Notes on a helical minibinder for the chemotaxis protein CheW

The landmark of this site is a loop aspartate, set among other acidic residues and right beside a greasy patch of aromatic and aliphatic side chains. The target is CheW from Methylobacillus, a protein that helps couple bacterial chemoreceptors to their signalling kinase.

Target sequence: MARPRINLQAYQQGILERLQHVATDSGAADNARLGIHAGGQQYLVALRDIKEVLPVPEIHAVPLVQPWFLGMCNIRGNLYAVTDLARFLGSRHQPAVMTAESRLMLVHDDFDINAAFLIDSLAGLRSLGDFKPLEMVADGPSYITSRHEDDQHHLWEELNMALILEKQEFLQVAA

Starting binder sequence: MTRREELEERMEEIVEENGGDHKAAARALNDFMQEQFDSGDDIDEIVRAWFAQVWILRQLRRRGR

Backbone model:
């Protein structure tokens, strides 16, 4: 059947790329974040850490691996390892349920690792200036670098993708 | 020598061929992984090699800080 054009996907990618250019050109880069939903949690990720966000492509599953490792996918001739973000971080213990809102978040090329993370949905562009900062939780994970409250009193936690990619568990993919 | 050992040996050669330039090494390793994946090799070994390259690249970044 005729589907809506995939203009929304291209539009979202174009918006992200344009905003990353603007953030790079000004002090606004320091405050620009992408909001995401994963495992019932709301996270913020610095735009400079993100290459792009895509609908979930075919993932080639691999047997005898950790539950958070979903498999491999080919994205425009590049082999990516796909991690279930919420499961890897421990905010969800059940297998991901893929929906039309599910996305892969590809980390920026500067990390030198073709890593992608499954997220439940994209929440959109945010600025840290629009949040009220909150105190950090004692004994919280190192990859949560800040905590924030929006004007609806919802909690947002900032992820440091470099620290996530450096976790020893990331290399321990075999079950 | 096992397939895993052959892949790991080739990856070390790729890193040396790029003279410690970790960006060039990363691109070459990614191309190598894609080639192995496209050839229809055992995906278990490709995945192991993929994560081995992550470890290698971590070592290179730490040296080149």
């Amino acid at each position: 059947m005729a589907r809506p054009r995939i203009n929304l996907q291209a539009y979202q990618q174009g918006i992200l790329e344009r905003l990353q250019h603007v953030a790079t050109d000004s002090g606004a880069a320091d405050n620009a974040r992408l909001g995401i939903h994963a495992g019932g949690q709301q996270y913020l990720v610095a735009l400079r850490d993100i290459k792009e966000v895509l609908p979930v492509p075919e993932i080639h599953a691999v047997p005898l691996v950790q539950p958070w490792f979903l498999g491999m996918c080919n994205i425009r001739g590049n082999l990516y390892a796909v991690t279930d973000l919420a499961r890897f971080l421990g905010s969800r213990h059940q297998p991901a349920v893929m929906t039309a809102e599910s996305r892969l978040m590809l980390v920026h090329d500067d990390f030198d690792i073709n890593a992608a993370f499954l997220i439940d949905s994209l929440a959109g562009l945010r600025s840290l200036g629009d949040f009220k900062p909150l105190e950090m939780v004692a004994d919280g994970p190192s990859y949560i670098t800040s905590r924030h409250e929006d004007d609806q009193h919802h909690l947002w936690e900032e992820l440091n993708m470099a620290l996530i990619l450096e976790k020893q568990e990331f290399l321990q993919v075999a079950a | 020598m096992t397939r895993r050992e052959e892949l790991e040996e080739r990856m070390e050669e790729i890193v040396e061929e790029n003279g410690g330039d970790h960006k060039a090494a990363a691109r070459a390793l990614n191309d190598f992984m894609q080639e192995q994946f496209d050839s229809g090799d055992d995906i278990d070994e490709i995945v192991r090699a993929w994560f081995a390259q992550v470890w290698i690249l971590r070592q290179l970044r730490r040296r080149g800080r």

No complex here has been measured: the structures are models, and every effect on binding is a prediction from scoring those modelled interfaces.

The aspartate is the target's Asp112. In the starting design, the binder's Lys23 and Arg61 form salt bridges with it, from helix 2 and helix 3. Further along helix 3, Val47, Trp50, Phe51 and Val54 cover the greasy patch, which includes the target's Phe69, Met72, Ile113, Phe170 and Leu171. At the edge, Arg58 and Arg62 pair with the target's Glu166. This design is the first running best.

The first swap is Val47→Phe, on helix 3. Val47 packs against the target's Val62, Phe69 and Met72. The Phe47 design is a much poorer predicted binder. The model finds no placement it trusts, so new contacts can't be read; a ring may simply be too large for this spot.

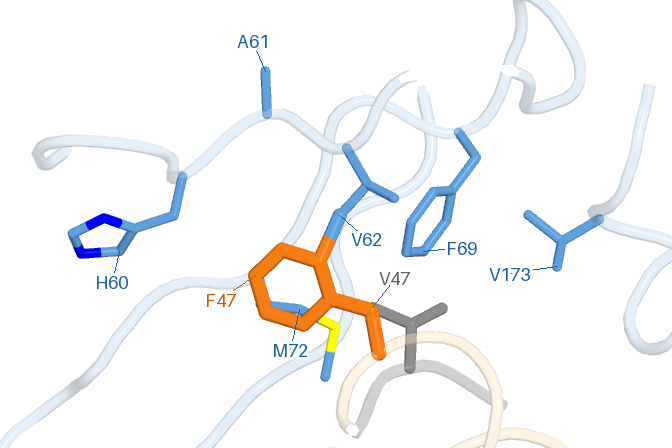
Val47→Phe, with the old side chain gray, the new one orange and the target's Val62, Phe69 and Met72 among the residues in blue. The close-ups each come from a single predicted structure, whose polar contacts are dashed; the description keeps to bonds found in a majority of the models.

Next, the starting design takes three swaps together: Gln34→Asn, Val54→Ile and Arg58→Lys. Gln34 lies against Gly77 and hydrogen-bonds to the backbone of Leu79; Val54 packs on Ile113 and Leu171; Arg58 pairs with Glu166 and hydrogen-bonds to the backbone of Leu165 and Lys167. Together they give a much poorer predicted binder. Asn34 now bonds to the backbone of Gly77, Ile54 keeps its neighbors, and Lys58 only grazes Glu166. The weakened polar edge may contribute, but the three effects can't be separated.

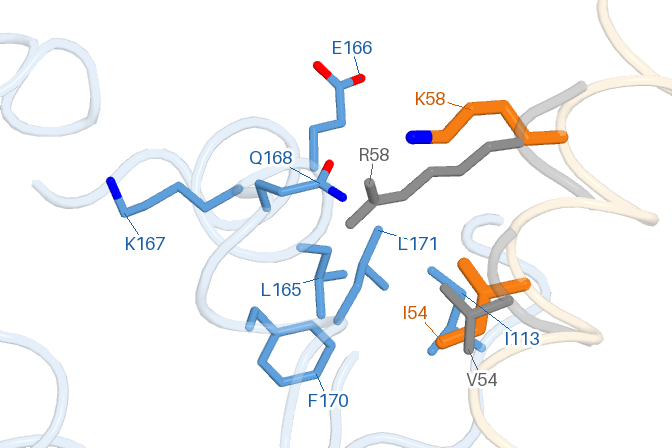
Arg58→Lys and Val54→Ile beside the target's Ile113, Leu165, Glu166, Lys167 and Leu171.

Arg58→Leu is tried alone on the same running best, removing the charge that faces Glu166 and the hydrogen bonds to the neighboring backbone. As a predicted binder, this design is about equal, and the running best stays. Leu58 packs on Ile113 and Glu166, so greasy contact may offset the lost polar ones.

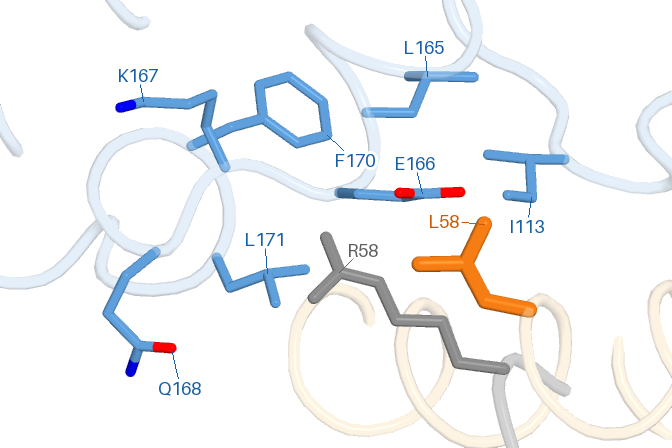
Arg58→Leu beside the target's Ile113, Leu165, Glu166 and Lys167.

Another triple follows: Phe51→Lys, Val54→Ile and Arg58→Lys. Phe51 packs on Phe69, Phe170, Leu171 and Val173 of the target, while Val54 and Arg58 hold the contacts already described. The combination is predicted to bind much more poorly, with no interface the model will commit to. A charged lysine amid greasy residues is a plausible problem, though the other swaps may share the blame.

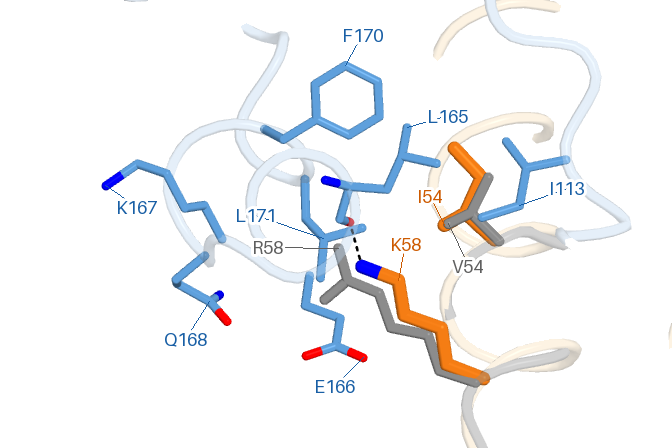
Arg58→Lys and Val54→Ile beside the target's Ile113, Glu166, Phe170 and Leu171.

Back at position 47, Val47→Ile adds a single carbon where valine meets Val62, Phe69 and Met72. Even so, this is a much poorer predicted binder. Ile47 touches the same three residues, so the contacts don't explain the size of the drop; tight space is one possibility.

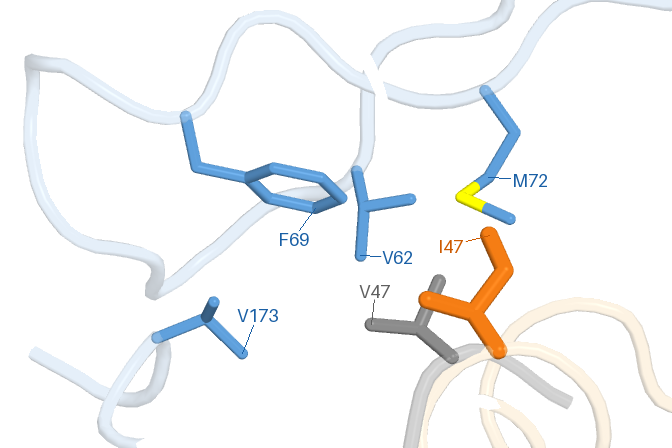
Val47→Ile beside the target's Val62, Phe69, Met72 and Val173.

Phe51→Leu trades the aromatic ring for a smaller greasy side chain, at the spot facing Phe69, Phe170, Leu171 and Val173. The result is a poorer predicted binder, though not drastically so. Leu51 keeps Leu171 and Val173 but loses both phenylalanines, and Trp50 lets go of Asn114. The smaller side chain probably covers too little of the patch.

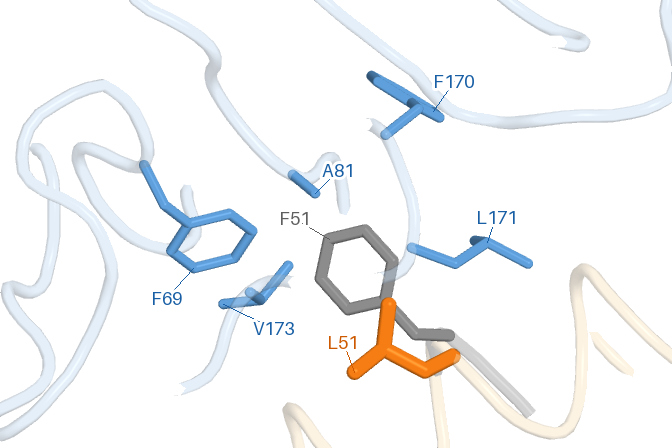
Phe51→Leu beside the target's Phe69, Ala81, Phe170, Leu171 and Val173.

Three swaps now go in at once: Asn30→Gly, Phe37→Trp and Arg62→Tyr. Asn30 hydrogen-bonds with Asn78 and Asn114, Phe37 packs on His60 and Leu79, and Arg62 forms a salt bridge with Glu166. Much poorer predicted binding follows. Trp37 keeps its contacts and adds Met72, but Gly30 and Tyr62 hold nothing lasting on the target. Those polar losses may outweigh the gain, though no single swap can be blamed.

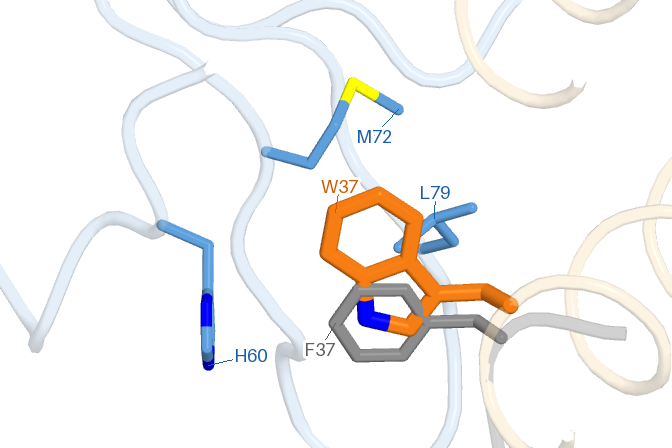
Phe37→Trp beside the target's His60, Met72 and Leu79.

Ala26→Gly, on helix 2, removes just the methyl group that rests against Asp112. That small cut makes a much poorer predicted binder. Gly26 has no lasting contact with the target, and Trp55 loses its packing on Leu171. Glycine also makes helices more flexible, which may add to the loss.

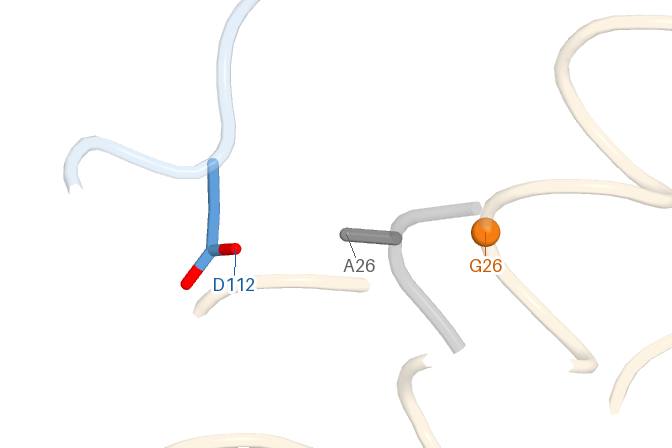
Ala26→Gly beside the target's Asp112.

The next design combines Trp50→Thr, Arg58→Leu and Arg61→Ile. Trp50 sits in the middle of the patch, touching Met72, Ala81, Ile113, Asn114 and Phe170; Arg58 works the Glu166 edge; Arg61 pairs with Asp112 and hydrogen-bonds to the backbone of Asp110. This is a much poorer predicted binder, without a dependable pose. Since Arg58→Leu alone came out about even, suspicion shifts to losing the large Trp50, the charged Arg61 or both.

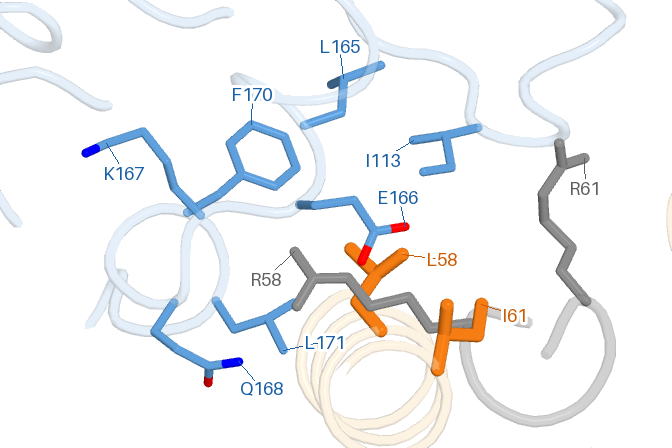
Arg58→Leu and Arg61→Ile, laid onto the earlier design's pose, beside the target's Ile113, Leu165, Glu166 and Lys167.

Arg58→Tyr tests an aromatic side chain where arginine pairs with Glu166 and bonds to the nearby backbone. The tyrosine design is a poorer predicted binder. Tyr58 still packs on Glu166, but the charge pairing and backbone bonds are gone, and Arg62 loses its own salt bridge to Glu166. Tyrosine can't replace arginine's positive charge, which may be the cost here.

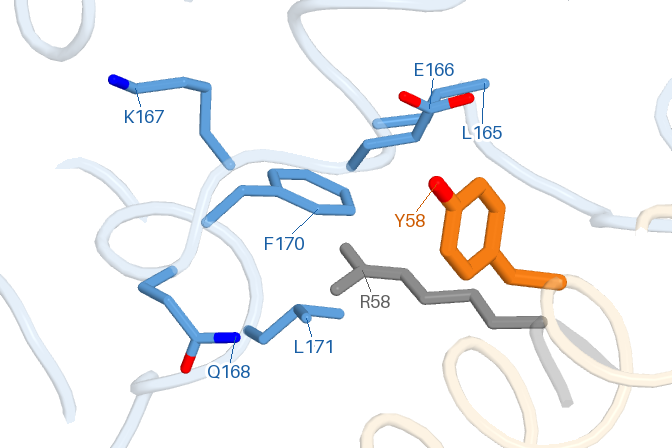
Arg58→Tyr beside the target's Leu165, Glu166, Lys167 and Leu171.

Then come Asn30→Gln, Gln34→Leu and Phe51→Trp together. The old residues supply hydrogen bonds to Asn78 and Asn114, a bond to the backbone of Leu79, and packing on Phe69, Phe170, Leu171 and Val173, in that order. The trio is a much poorer predicted binder, and its modelled placement is too uncertain to read. Leu34 can't make Gln34's side-chain hydrogen bond, but whether that, the larger Trp51 or Gln30 matters most stays open.

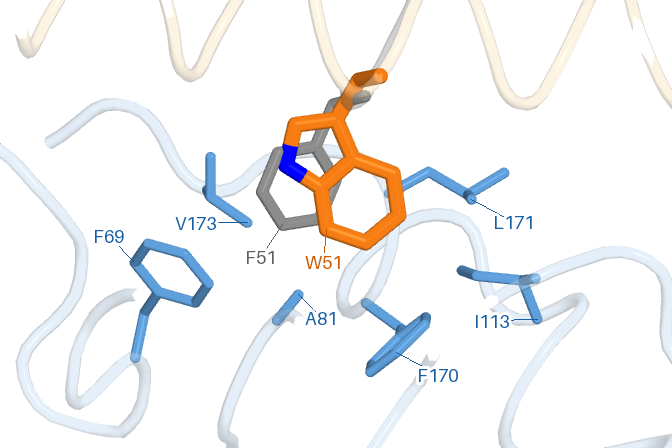
Phe51→Trp beside the target's Phe69, Ala81, Ile113, Phe170 and Leu171.

His22→Pro changes a residue near the start of helix 2 that only brushes Asp112. Predicted binding is about the same, so the running best is kept. Pro22 brushes Asp112 just as lightly. Proline is often tolerated in a helix's first turn, which fits this result.

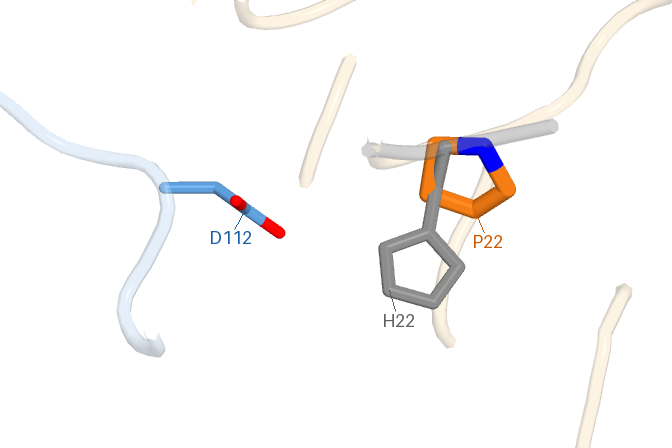
His22→Pro beside the target's Asp112.

Leu57→Ile, on helix 3, exchanges one greasy side chain for another of equal size but different branching, where leucine packs on Asp112. This one is a better predicted binder, and Ile57 is carried forward in the new running best. The contacts don't clearly say why: Ile57 touches Asp112 more lightly, Gln34 gains Leu79, Val54 gains Phe170, and Phe51 loses Leu171.

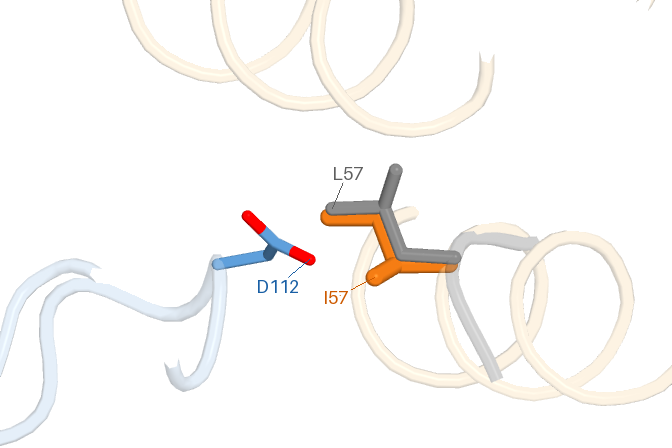
Leu57→Ile beside the target's Asp112.

On that new running best, three swaps are made: Ile43→Glu, Val47→Ile and Ile57→Leu, the last restoring the original residue. Ile43 lightly touches Val62 and Met72, Val47 packs on Val62, Phe69 and Met72, and Ile57 grazes Asp112. Together they make a much poorer predicted binder. Glu43 gains a hydrogen bond with His60, while Ile47 and Leu57 touch what their predecessors touched. Val47→Ile was costly alone, so it may weigh here too, but the trio doesn't isolate it.

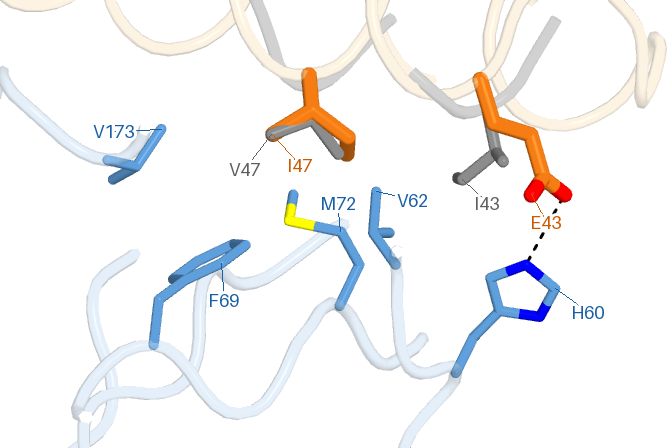
Val47→Ile and Ile43→Glu beside the target's His60, Val62, Phe69 and Met72.

Three more swaps go onto the Ile57 design: Asp44→Arg, Val47→Ala and Arg48→Leu. Asp44 hardly meets Val62, Val47 packs as before, and Arg48 has no stable partner. The set is a better predicted binder, and all three swaps join Ile57 in the running best. Arg44 packs on Val62, Pro63 and Leu64 and hydrogen-bonds to the backbone of the last two; Ala47 keeps all of valine's neighbors; Leu48 skims Val173 and Ala174. Arginine's longer reach probably helps, but the credit belongs to the set.

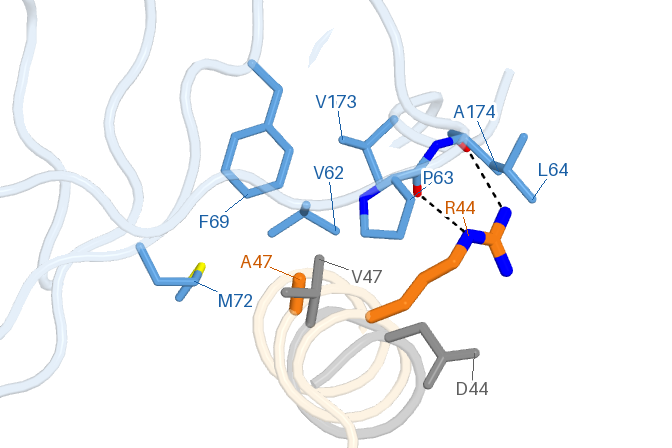
Val47→Ala and Asp44→Arg beside the target's Val62, Pro63, Leu64, Phe69 and Met72.

Phe51→Gln puts a polar side chain where phenylalanine now packs on Trp68, Phe69, Ala81, Phe170 and Val173. It is about as good a predicted binder, and Phe51 stays. Gln51 gives up the aromatic contacts but packs on Leu171 and Val173 and hydrogen-bonds to the backbone of Leu171, Gln172 and Val173. Those bonds may make up for the lost greasy contact.

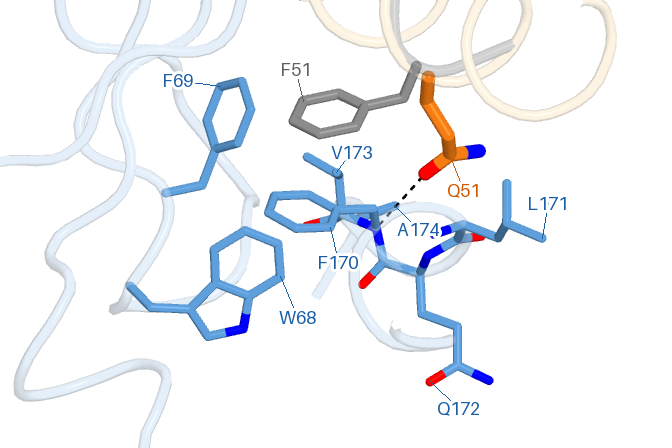
Phe51→Gln beside the target's Trp68, Phe69, Leu171, Gln172 and Val173.

Asn30→Trp, Arg44→Pro and Leu48→Phe are then tried together. Asn30 lightly touches Asp112 and Asn114, Arg44 holds the Val62 to Leu64 loop, and Leu48 skims Val173 and Ala174. The outcome is a much poorer predicted binder with no reliable pose. Proline can't supply arginine's side-chain hydrogen bonds, a likely loss, though the two bulky aromatics may also do harm.

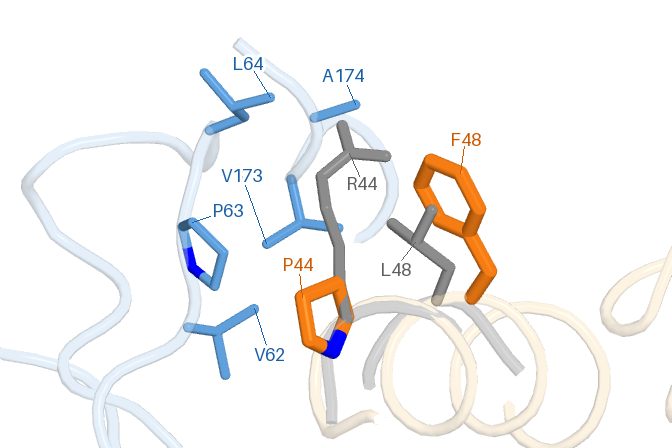
Arg44→Pro and Leu48→Phe, laid onto the earlier design's pose, beside the target's Val62, Pro63, Leu64, Val173 and Ala174.

The best design overall is therefore the one carrying Leu57→Ile, Asp44→Arg, Val47→Ala and Arg48→Leu, a much better predicted binder than the start.

Final binder sequence: MTRREELEERMEEIVEENGGDHKAAARALNDFMQEQFDSGDDIREIALAWFAQVWIIRQLRRRGR

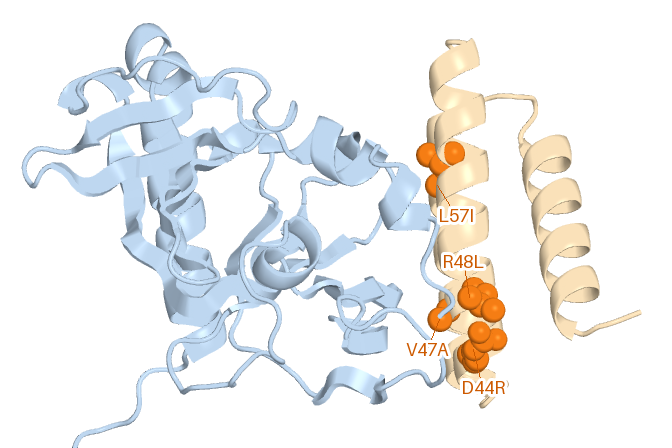
The whole final complex, target pale blue and binder pale orange, with the side chains that differ from the start as orange spheres.

What the predictions favor is a greasy helix face with charged or polar edges. Position 47, against Val62, Phe69 and Met72, wants a small side chain: valine works, alanine works within its winning set, and isoleucine and phenylalanine are best avoided. Position 51 accepts phenylalanine, or glutamine that can bond to the backbone near Val173, while leucine does less well. Trp50 fills the center of the patch, and its one replacement came in a failed trio, so keeping it is the cautious choice.

Around Asp112, Ala26 should not be cut to glycine, and isoleucine is preferred over leucine at 57. Lys23 and Arg61 suit the acidic loop by charge, though neither was tested alone. Facing Glu166, position 58 takes arginine or leucine about equally, with tyrosine poorer and lysine seen only in failed combinations. Arginine at 44 looks promising against the Val62 to Leu64 loop, but its share of the gain is unproven.